# Side-chain replacements in an antibody Fv modelled against acylphosphatase

The target is acylphosphatase from Xanthomonas euvesicatoria pv. vesicatoria.

Target sequence: MQAARFVVSGVVQGVWYRASTRQRAVALGLVGHARNQADGSVEVVAAGSAAALDALEAWLWQGPPAATVAAVTRTACAVPPTEDFVTG

Starting Fv, numbered sequentially along each chain: VH: EVQLVQSGAEVKKPGESLKISCKGSGYTFTYDLAGWVRQMPGKGLEWMGMIDPSDGETYYSEKFKVQVTISADKSISTAYLQWSSLKASDTAMYYCARLLSSGRKEIIYWGQGTLVTVSS VL: DIVMTQTPLSLSVTPGQPASISCRSSQSLLVGDSNNELHWYLQKPGQSPQLLIYEASNRASGVPDRFSGSGSGTDFTLKISRVEAEDVGVYYCMQTFEAPYTFGQGTKVEIK

The two are predicted to dock like this:
Amino acid sequence: MQAARFVVSGVVQGVWYRASTRQRAVALGLVGHARNQADGSVEVVAAGSAAALDALEAWLWQGPPAATVAAVTRTACAVPPTEDFVTG
Amino acid sequence: EVQLVQSGAEVKKPGESLKISCKGSGYTFTYDLAGWVRQMPGKGLEWMGMIDPSDGETYYSEKFKVQVTISADKSISTAYLQWSSLKASDTAMYYCARLLSSGRKEIIYWGQGTLVTVSS
Amino acid sequence: DIVMTQTPLSLSVTPGQPASISCRSSQSLLVGDSNNELHWYLQKPGQSPQLLIYEASNRASGVPDRFSGSGSGTDFTLKISRVEAEDVGVYYCMQTFEAPYTFGQGTKVEIK
């Protein structure tokens, strides 16, 4: 099990980004969270297989139709102590 | 037991406002998404939009984006669908739905429906 | 938006005989290597829709084993091995791969 932290910038708040990320992450078997940051970005922390994390990263660049993604920055992180994926 | 109980049937005239409700029980309302589905008489199901009750963020399908307002009051576990000015073409059955957003299985629960009739 | 196309739109079945409903999506609904975001619902006359099959092939709790789902990617099938009178209604496929979620047009199943 690996974990990664993604910081997503662009027009990504108020466009269903967190809820869409949660839905995709759950479908990929990932646990973690998606949270809005004060600077307008979305923080995504996910844990699971390397293939699932790569698939999530690819999707994060796309986002839901209303989003405009400017950047996705990936860093390794500790596996979060959760068994589900949450927003907020 | 999970239940979604919708407000009663409405008979309205064109131009009137309307707010219909959906009260959830038997689950933590803010953990899941609440959605609305339209079914025009004799027609199929159309997804209208949804809300995350934890923070009030909404998403609308493009067809309904300026036609209705979706809101929620998490203190009473209730989602709403609202029109500022009804049209005869808004005559339909409206269902609320619970979308599970956690766990391995996605289970959607439906309310009993609210029939809205708009006629002069 | 992802377009969901059902065939046939209407089906008249002798009791005890099988029925098969096709659903095709305008793009793949597969997430990862095995998870399809495609679900099947039955709306019986005068009732709200009820979940039958989730993620293409999994029966919802309480759904009889005569209902089965199959398919992946863009092509999905709901089968009823032996149609009973209580199975009449309209069957819908629905995708949750990408918002806005969309339904097929529905397939009306009747007993002849």

All structures and binding outcomes here are predicted by computation, not measured in a laboratory.

1. Replacing VH glutamate 57 with tryptophan and VL glutamate 98 with isoleucine gives a poorer predicted binder than the starting design, which remains the parent. VH Glu57, in CDR-H2, lies against target Gly14 and Trp16, hydrogen bonds to the backbone of target Val15 and Trp16, and forms a salt bridge with target Arg18. VL Glu98 only grazes target Gln62 and Pro65. The variant cannot be placed reliably on the target. Losing the VH carboxylate is the likelier cause, since tryptophan cannot take over its polar contacts, but the two replacements are not separated.

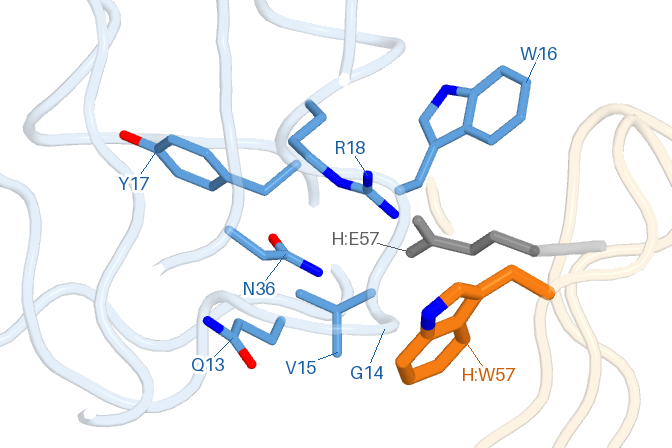
VH glutamate 57 to tryptophan near target Gly14, Val15, Trp16 and Arg18, with the old side chain gray, the new one orange and target residues blue. Each close-up shows one of several predicted models, with close polar atoms joined by dashes; some don't hold up in repeat predictions, and the text doesn't count them.

2. VH glutamate 106 to glutamine ranks higher and becomes the parent. The glutamate, in CDR-H3, has no consistent partner, while the glutamine lightly touches Gln23, Val26 and Ala27 on the target's helix. The two side chains are nearly the same size, which suggests that a neutral amide suits this uncharged patch better than a carboxylate, which is costly to remove from water.

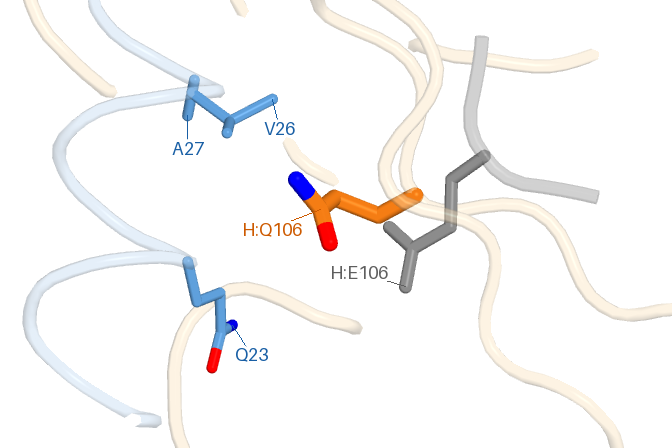
VH glutamate 106 to glutamine beside target Gln23, Val26 and Ala27.

3. VL leucine 30 to glutamine together with VL glutamate 37 to leucine ranks far lower, and neither is kept. In the parent's CDR-L1, VL Glu37 rests on target Ala27, while VL Leu30 makes no lasting contact with the target. The variant's binding position is too uncertain to read contacts from. A leucine that does not touch the target may still support its own loop, though this round alone cannot assign the blame.

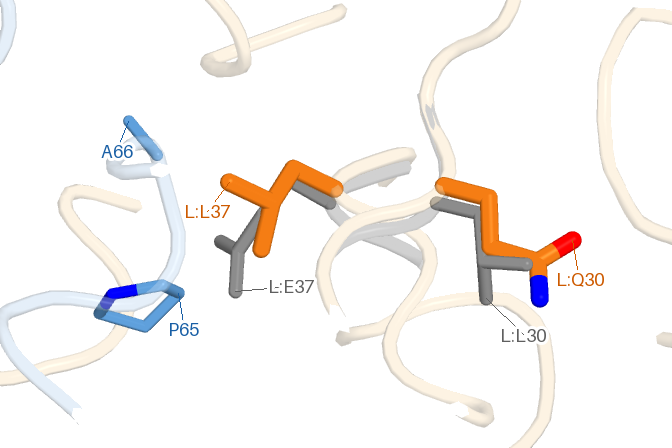
VL leucine 30 to glutamine and glutamate 37 to leucine, with target Pro65 and Ala66 and the old binder overlaid on the new pose.

4. Pairing VL glutamate 98 to leucine with VL alanine 99 to aspartate makes a much poorer predicted binder, so the parent stands. Both CDR-L3 residues make only glancing contact beforehand, VL Glu98 with target Gln23 and VL Ala99 with target Trp16, Gln23 and Pro65. No dependable model of the new complex emerges. A charge beside the target's tryptophan and proline may be unfavorable, but the replacement at VL 98 could also contribute.

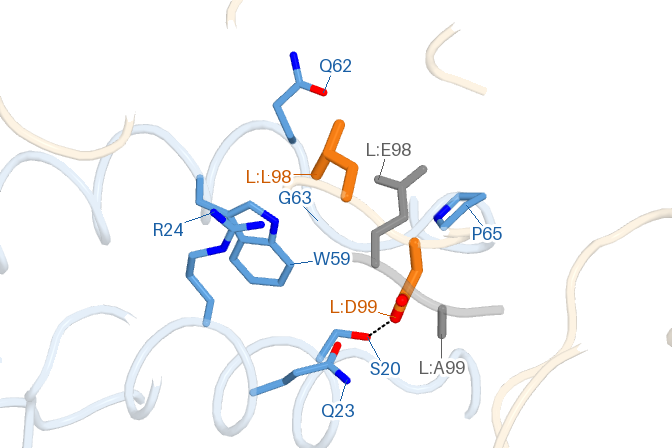
VL glutamate 98 to leucine and alanine 99 to aspartate, with target residues including Gln23, Arg24, Gln62 and Pro65.

5. On its own, VL glutamate 37 to leucine ranks about level with the parent and is not adopted. Leucine sits on target Ala27 as the glutamate does, so the charge seems dispensable. Among the changes elsewhere, VH Asp52 trades a hydrogen bond to target Thr87 for a salt bridge with target Arg18. The large drop in round 3 now points to the loss of VL Leu30, alone or in combination.

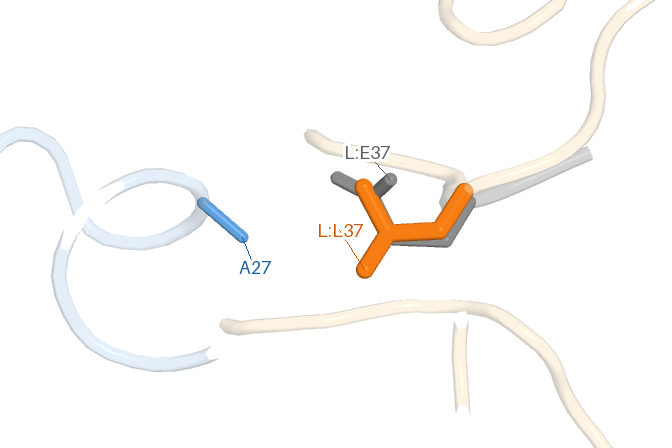
VL glutamate 37 to leucine next to target Ala27.

6. With VH serine 102 to lysine and VL phenylalanine 97 to leucine, the design ranks far higher, and both pass into the parent. VH Ser102 has no regular partner, whereas the long, positive lysine reaches target Asp84 to form a salt bridge. New hydrogen bonds also join the VH Ser101 backbone to target Arg22 and VH Arg104 to the backbone of target Leu28. VL Phe97 packs against target Arg24 and bonds through its backbone to target Gln23, but the leucine merely brushes that arginine. The contacts suggest the lysine as the source of the gain, although a paired change cannot establish that.

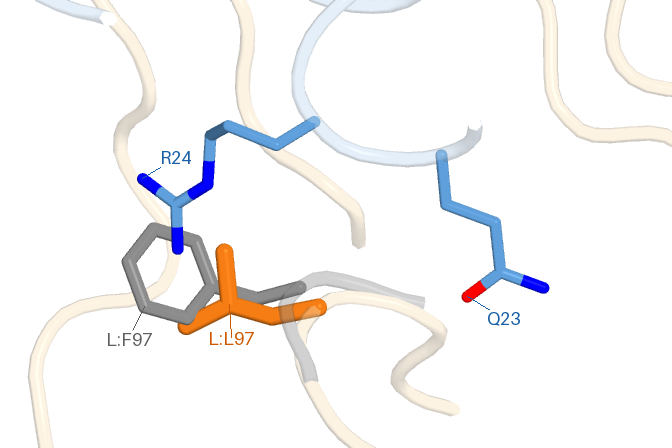
VL phenylalanine 97 to leucine beside target Gln23 and Arg24.

7. Reverting VH lysine 102 to serine ranks far worse, so the lysine stays. Serine still touches target Asp84 but cannot pair with its charge. The hydrogen bonds gained in round 6 disappear, as does the contact of VH Arg104 with target Gly29, and new contacts around target Arg22 do not compensate. Because VL Leu97 is present in both designs, this round isolates the lysine as a large contributor, probably through charge pairing that also positions CDR-H3.

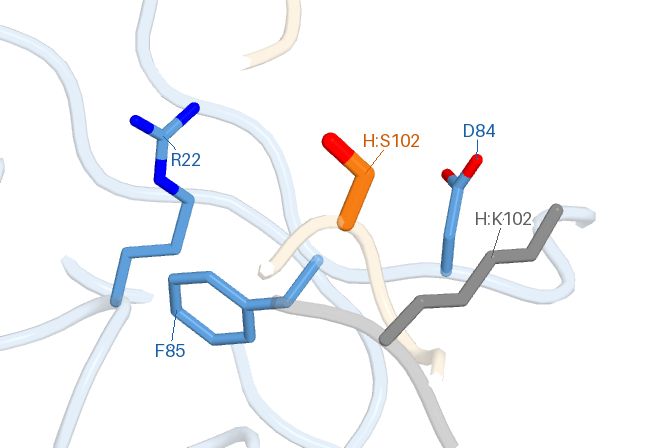
VH lysine 102 to serine with target Arg22, Asp84 and Phe85, the old binder superimposed on the new pose.

8. VH glycine 103 to tyrosine leaves the ranking essentially unchanged, and the parent keeps glycine. The glycine skims target Val26, while the tyrosine lies on target Gly29. VH Tyr31 picks up contacts with target Asp84 and Val86, but VH Arg104 loses its bond to target Leu28 and VL Val31 leaves target Arg24. There appears to be room for a ring here, with gains and losses roughly cancelling.

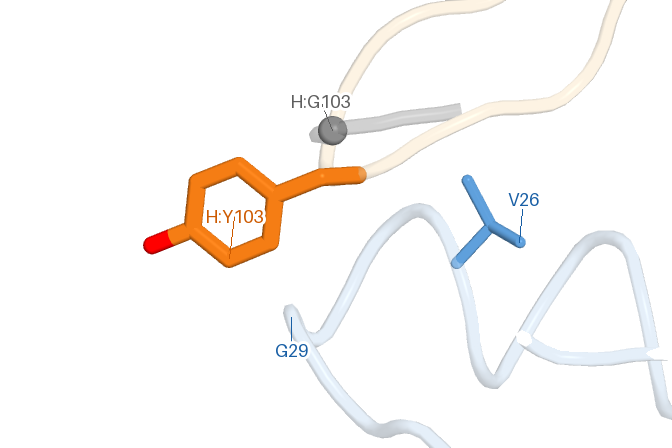
VH glycine 103 to tyrosine near target Val26 and Gly29.

9. VH serine 101 to leucine plus VL alanine 99 to valine yields a better predicted binder, which becomes the parent. VH Leu101 keeps the backbone hydrogen bond to target Arg22 and packs against target Arg22 and Gln23, where the serine lay against target Val26. VL Val99 turns a faint contact with target Trp16 into firm packing, and VH Gln106 gains a hydrogen bond to target Gln23. Both replacements add nonpolar surface at existing contacts, and either or both may account for the gain.

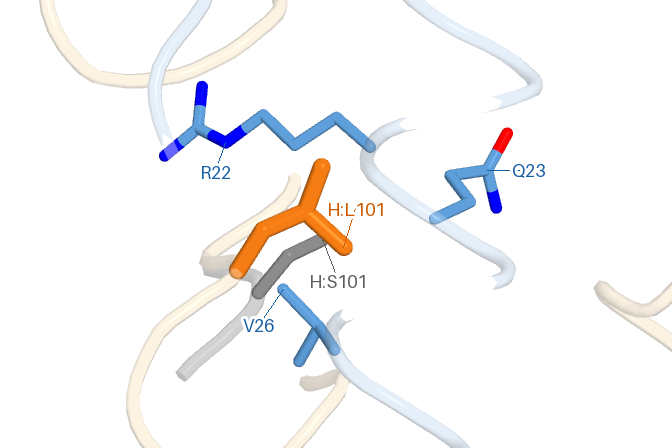
VH serine 101 to leucine with target Arg22, Gln23 and Val26.

10. VH proline 53 to methionine ranks about the same and is not carried forward. Neither residue steadily engages the target, though the contacts around them rearrange. The backbone hydrogen bonds from VH Tyr31 and VH Leu101 to target Arg22 give way to packing by VH Tyr31 and a salt bridge from VH Asp52. The bond to target Thr87 passes from VH Asp52 to VH Ser54. The two arrangements seem about equally favorable.

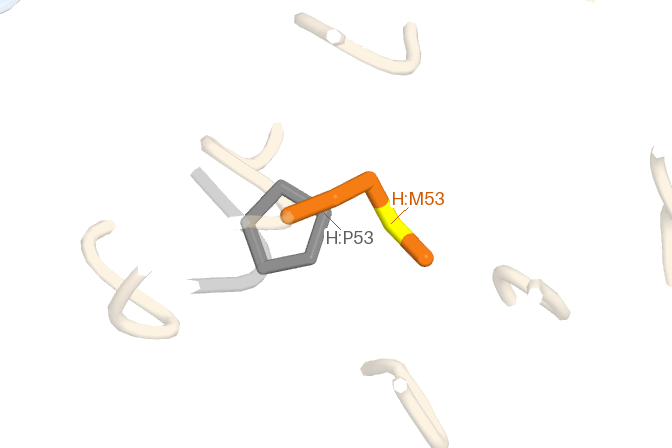
VH proline 53 to methionine, with no target residue near enough to draw.

11. Combining VH leucine 33 to phenylalanine with VH methionine 50 to valine makes no appreciable difference to the ranking, so the parent is retained. Both positions contact target Trp16 before and after, and the phenylalanine also reaches target Ala19 and Gln23. The surface around the tryptophan apparently accepts another hydrophobic combination, perhaps because one side chain grows as the other shrinks. Extra contacts do not necessarily improve predicted binding.

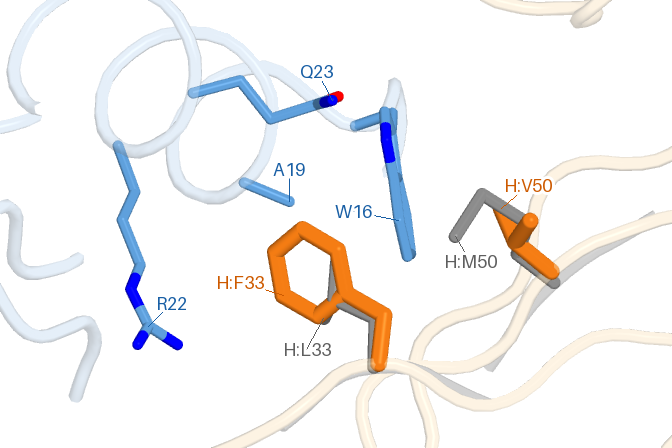
VH leucine 33 to phenylalanine and methionine 50 to valine, with target Trp16, Ala19, Arg22 and Gln23.

12. The design with VH aspartate 32 to glutamate and VL valine 31 to tyrosine ranks much lower and is set aside. Neither acid at VH 32 holds a target contact. VL Val31 fits against target Arg24, Ala27 and Leu28, and the tyrosine loses the last of these. VH Leu101 comes off target Gln23, and the backbone bonds to target Arg22 go, while contacts with target Thr87 are gained. Round 10 loses the same backbone bonds without penalty, so they are an incomplete explanation. A bulky ring may fit the helix poorly, but an effect of VH Glu32 cannot be excluded.

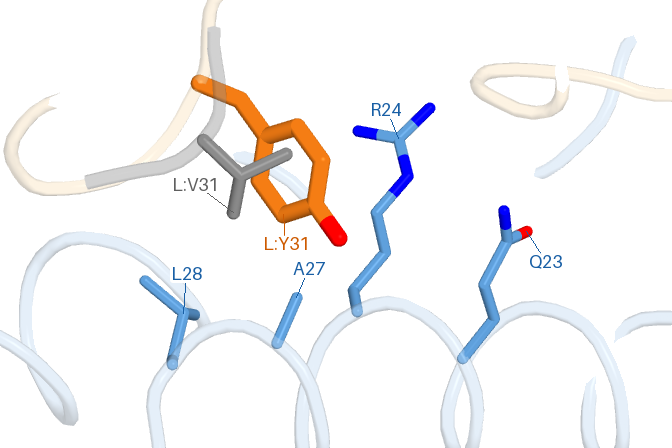
VL valine 31 to tyrosine beside target Gln23, Arg24, Ala27 and Leu28.

13. VH leucine 99 to asparagine and VH leucine 101 to glutamine together produce a far poorer predicted binder, and both leucines stay. In the parent, each presses against target Gln23. VH Asn99 has no stable contact, and VH Gln101 still lies against target Arg22 but without the backbone hydrogen bond. VH Gln106 also loses a hydrogen bond to target Gln23. The leucines plausibly enclose that target side chain and shield its hydrogen bonds from water, though their separate roles are unresolved.

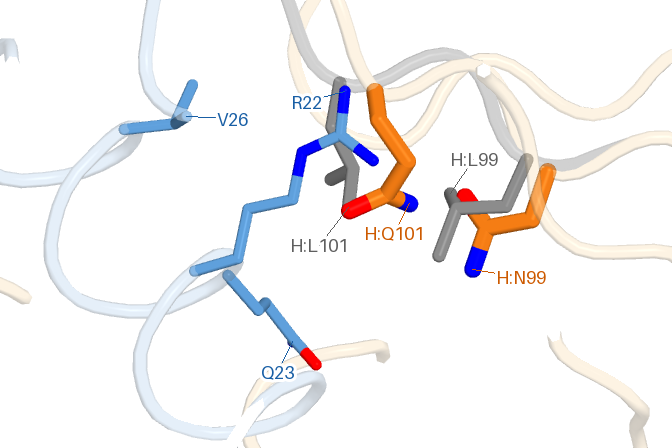
VH leucine 99 to asparagine and leucine 101 to glutamine near target Arg22, Gln23 and Val26.

14. VL tyrosine 101 to histidine ranks far worse, leaving the parent in place. The tyrosine both packs against target Gln23 and hydrogen bonds to it, whereas the histidine contacts target Trp16. The Fv shifts on the target, and VH Met50 and VH Asp52 lose their hold on that tryptophan even as CDR-H2 finds new polar contacts. Histidine is probably too short to stand in for the tyrosine's ring and hydroxyl.

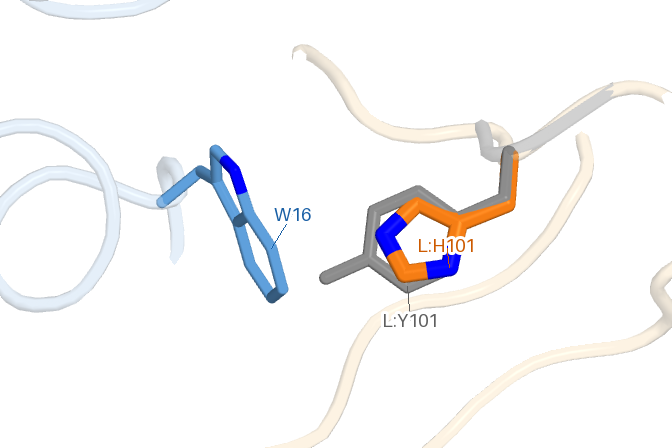
VL tyrosine 101 to histidine with target Trp16, the old binder overlaid on the new pose.

The best design overall comes from round 9. It ranks far higher than the start, and its interface is modelled with confidence. It carries VH serine 101 to leucine, serine 102 to lysine and glutamate 106 to glutamine, along with VL phenylalanine 97 to leucine and alanine 99 to valine.

Final sequence: VH: EVQLVQSGAEVKKPGESLKISCKGSGYTFTYDLAGWVRQMPGKGLEWMGMIDPSDGETYYSEKFKVQVTISADKSISTAYLQWSSLKASDTAMYYCARLLLKGRKQIIYWGQGTLVTVSS VL: DIVMTQTPLSLSVTPGQPASISCRSSQSLLVGDSNNELHWYLQKPGQSPQLLIYEASNRASGVPDRFSGSGSGTDFTLKISRVEAEDVGVYYCMQTLEVPYTFGQGTKVEIK

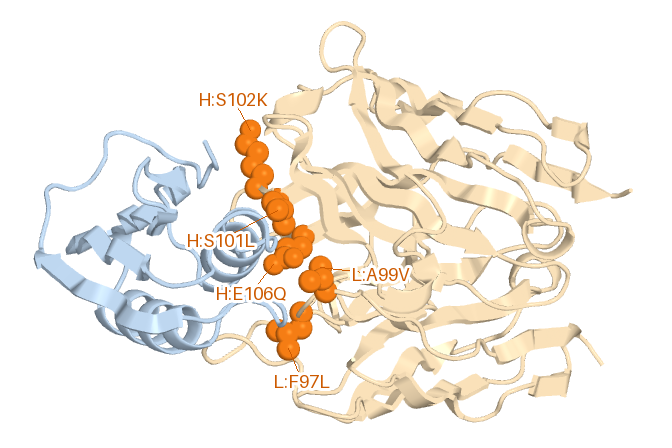
The final complex, with the target pale blue, the binder pale orange and side chains that differ from the start as orange spheres.

The predictions favor a binder that surrounds target Trp16 and Gln23. The tryptophan suits hydrophobic or aromatic neighbors at VH 33, 50 and 59 and VL 99, with acids at VH 55 and 57 to meet target Arg18. The glutamine suits leucines at VH 99 and 101 and neutral hydrogen-bond partners in VH Gln106 and VL Tyr101, while compact VL Val31 covers the helix further along. Lysine is strongly preferred over serine at VH 102, near target Asp84, although that salt bridge is not among the final model's main contacts.

The clearest things to avoid are serine at VH 102, glutamate at VH 106 and histidine at VL 101. On the less certain evidence of paired replacements, the predictions also disfavor removing VH Glu57, making VL Leu30 or the CDR-H3 leucines polar, placing an acid at VL 99 and putting a large ring at VL 31.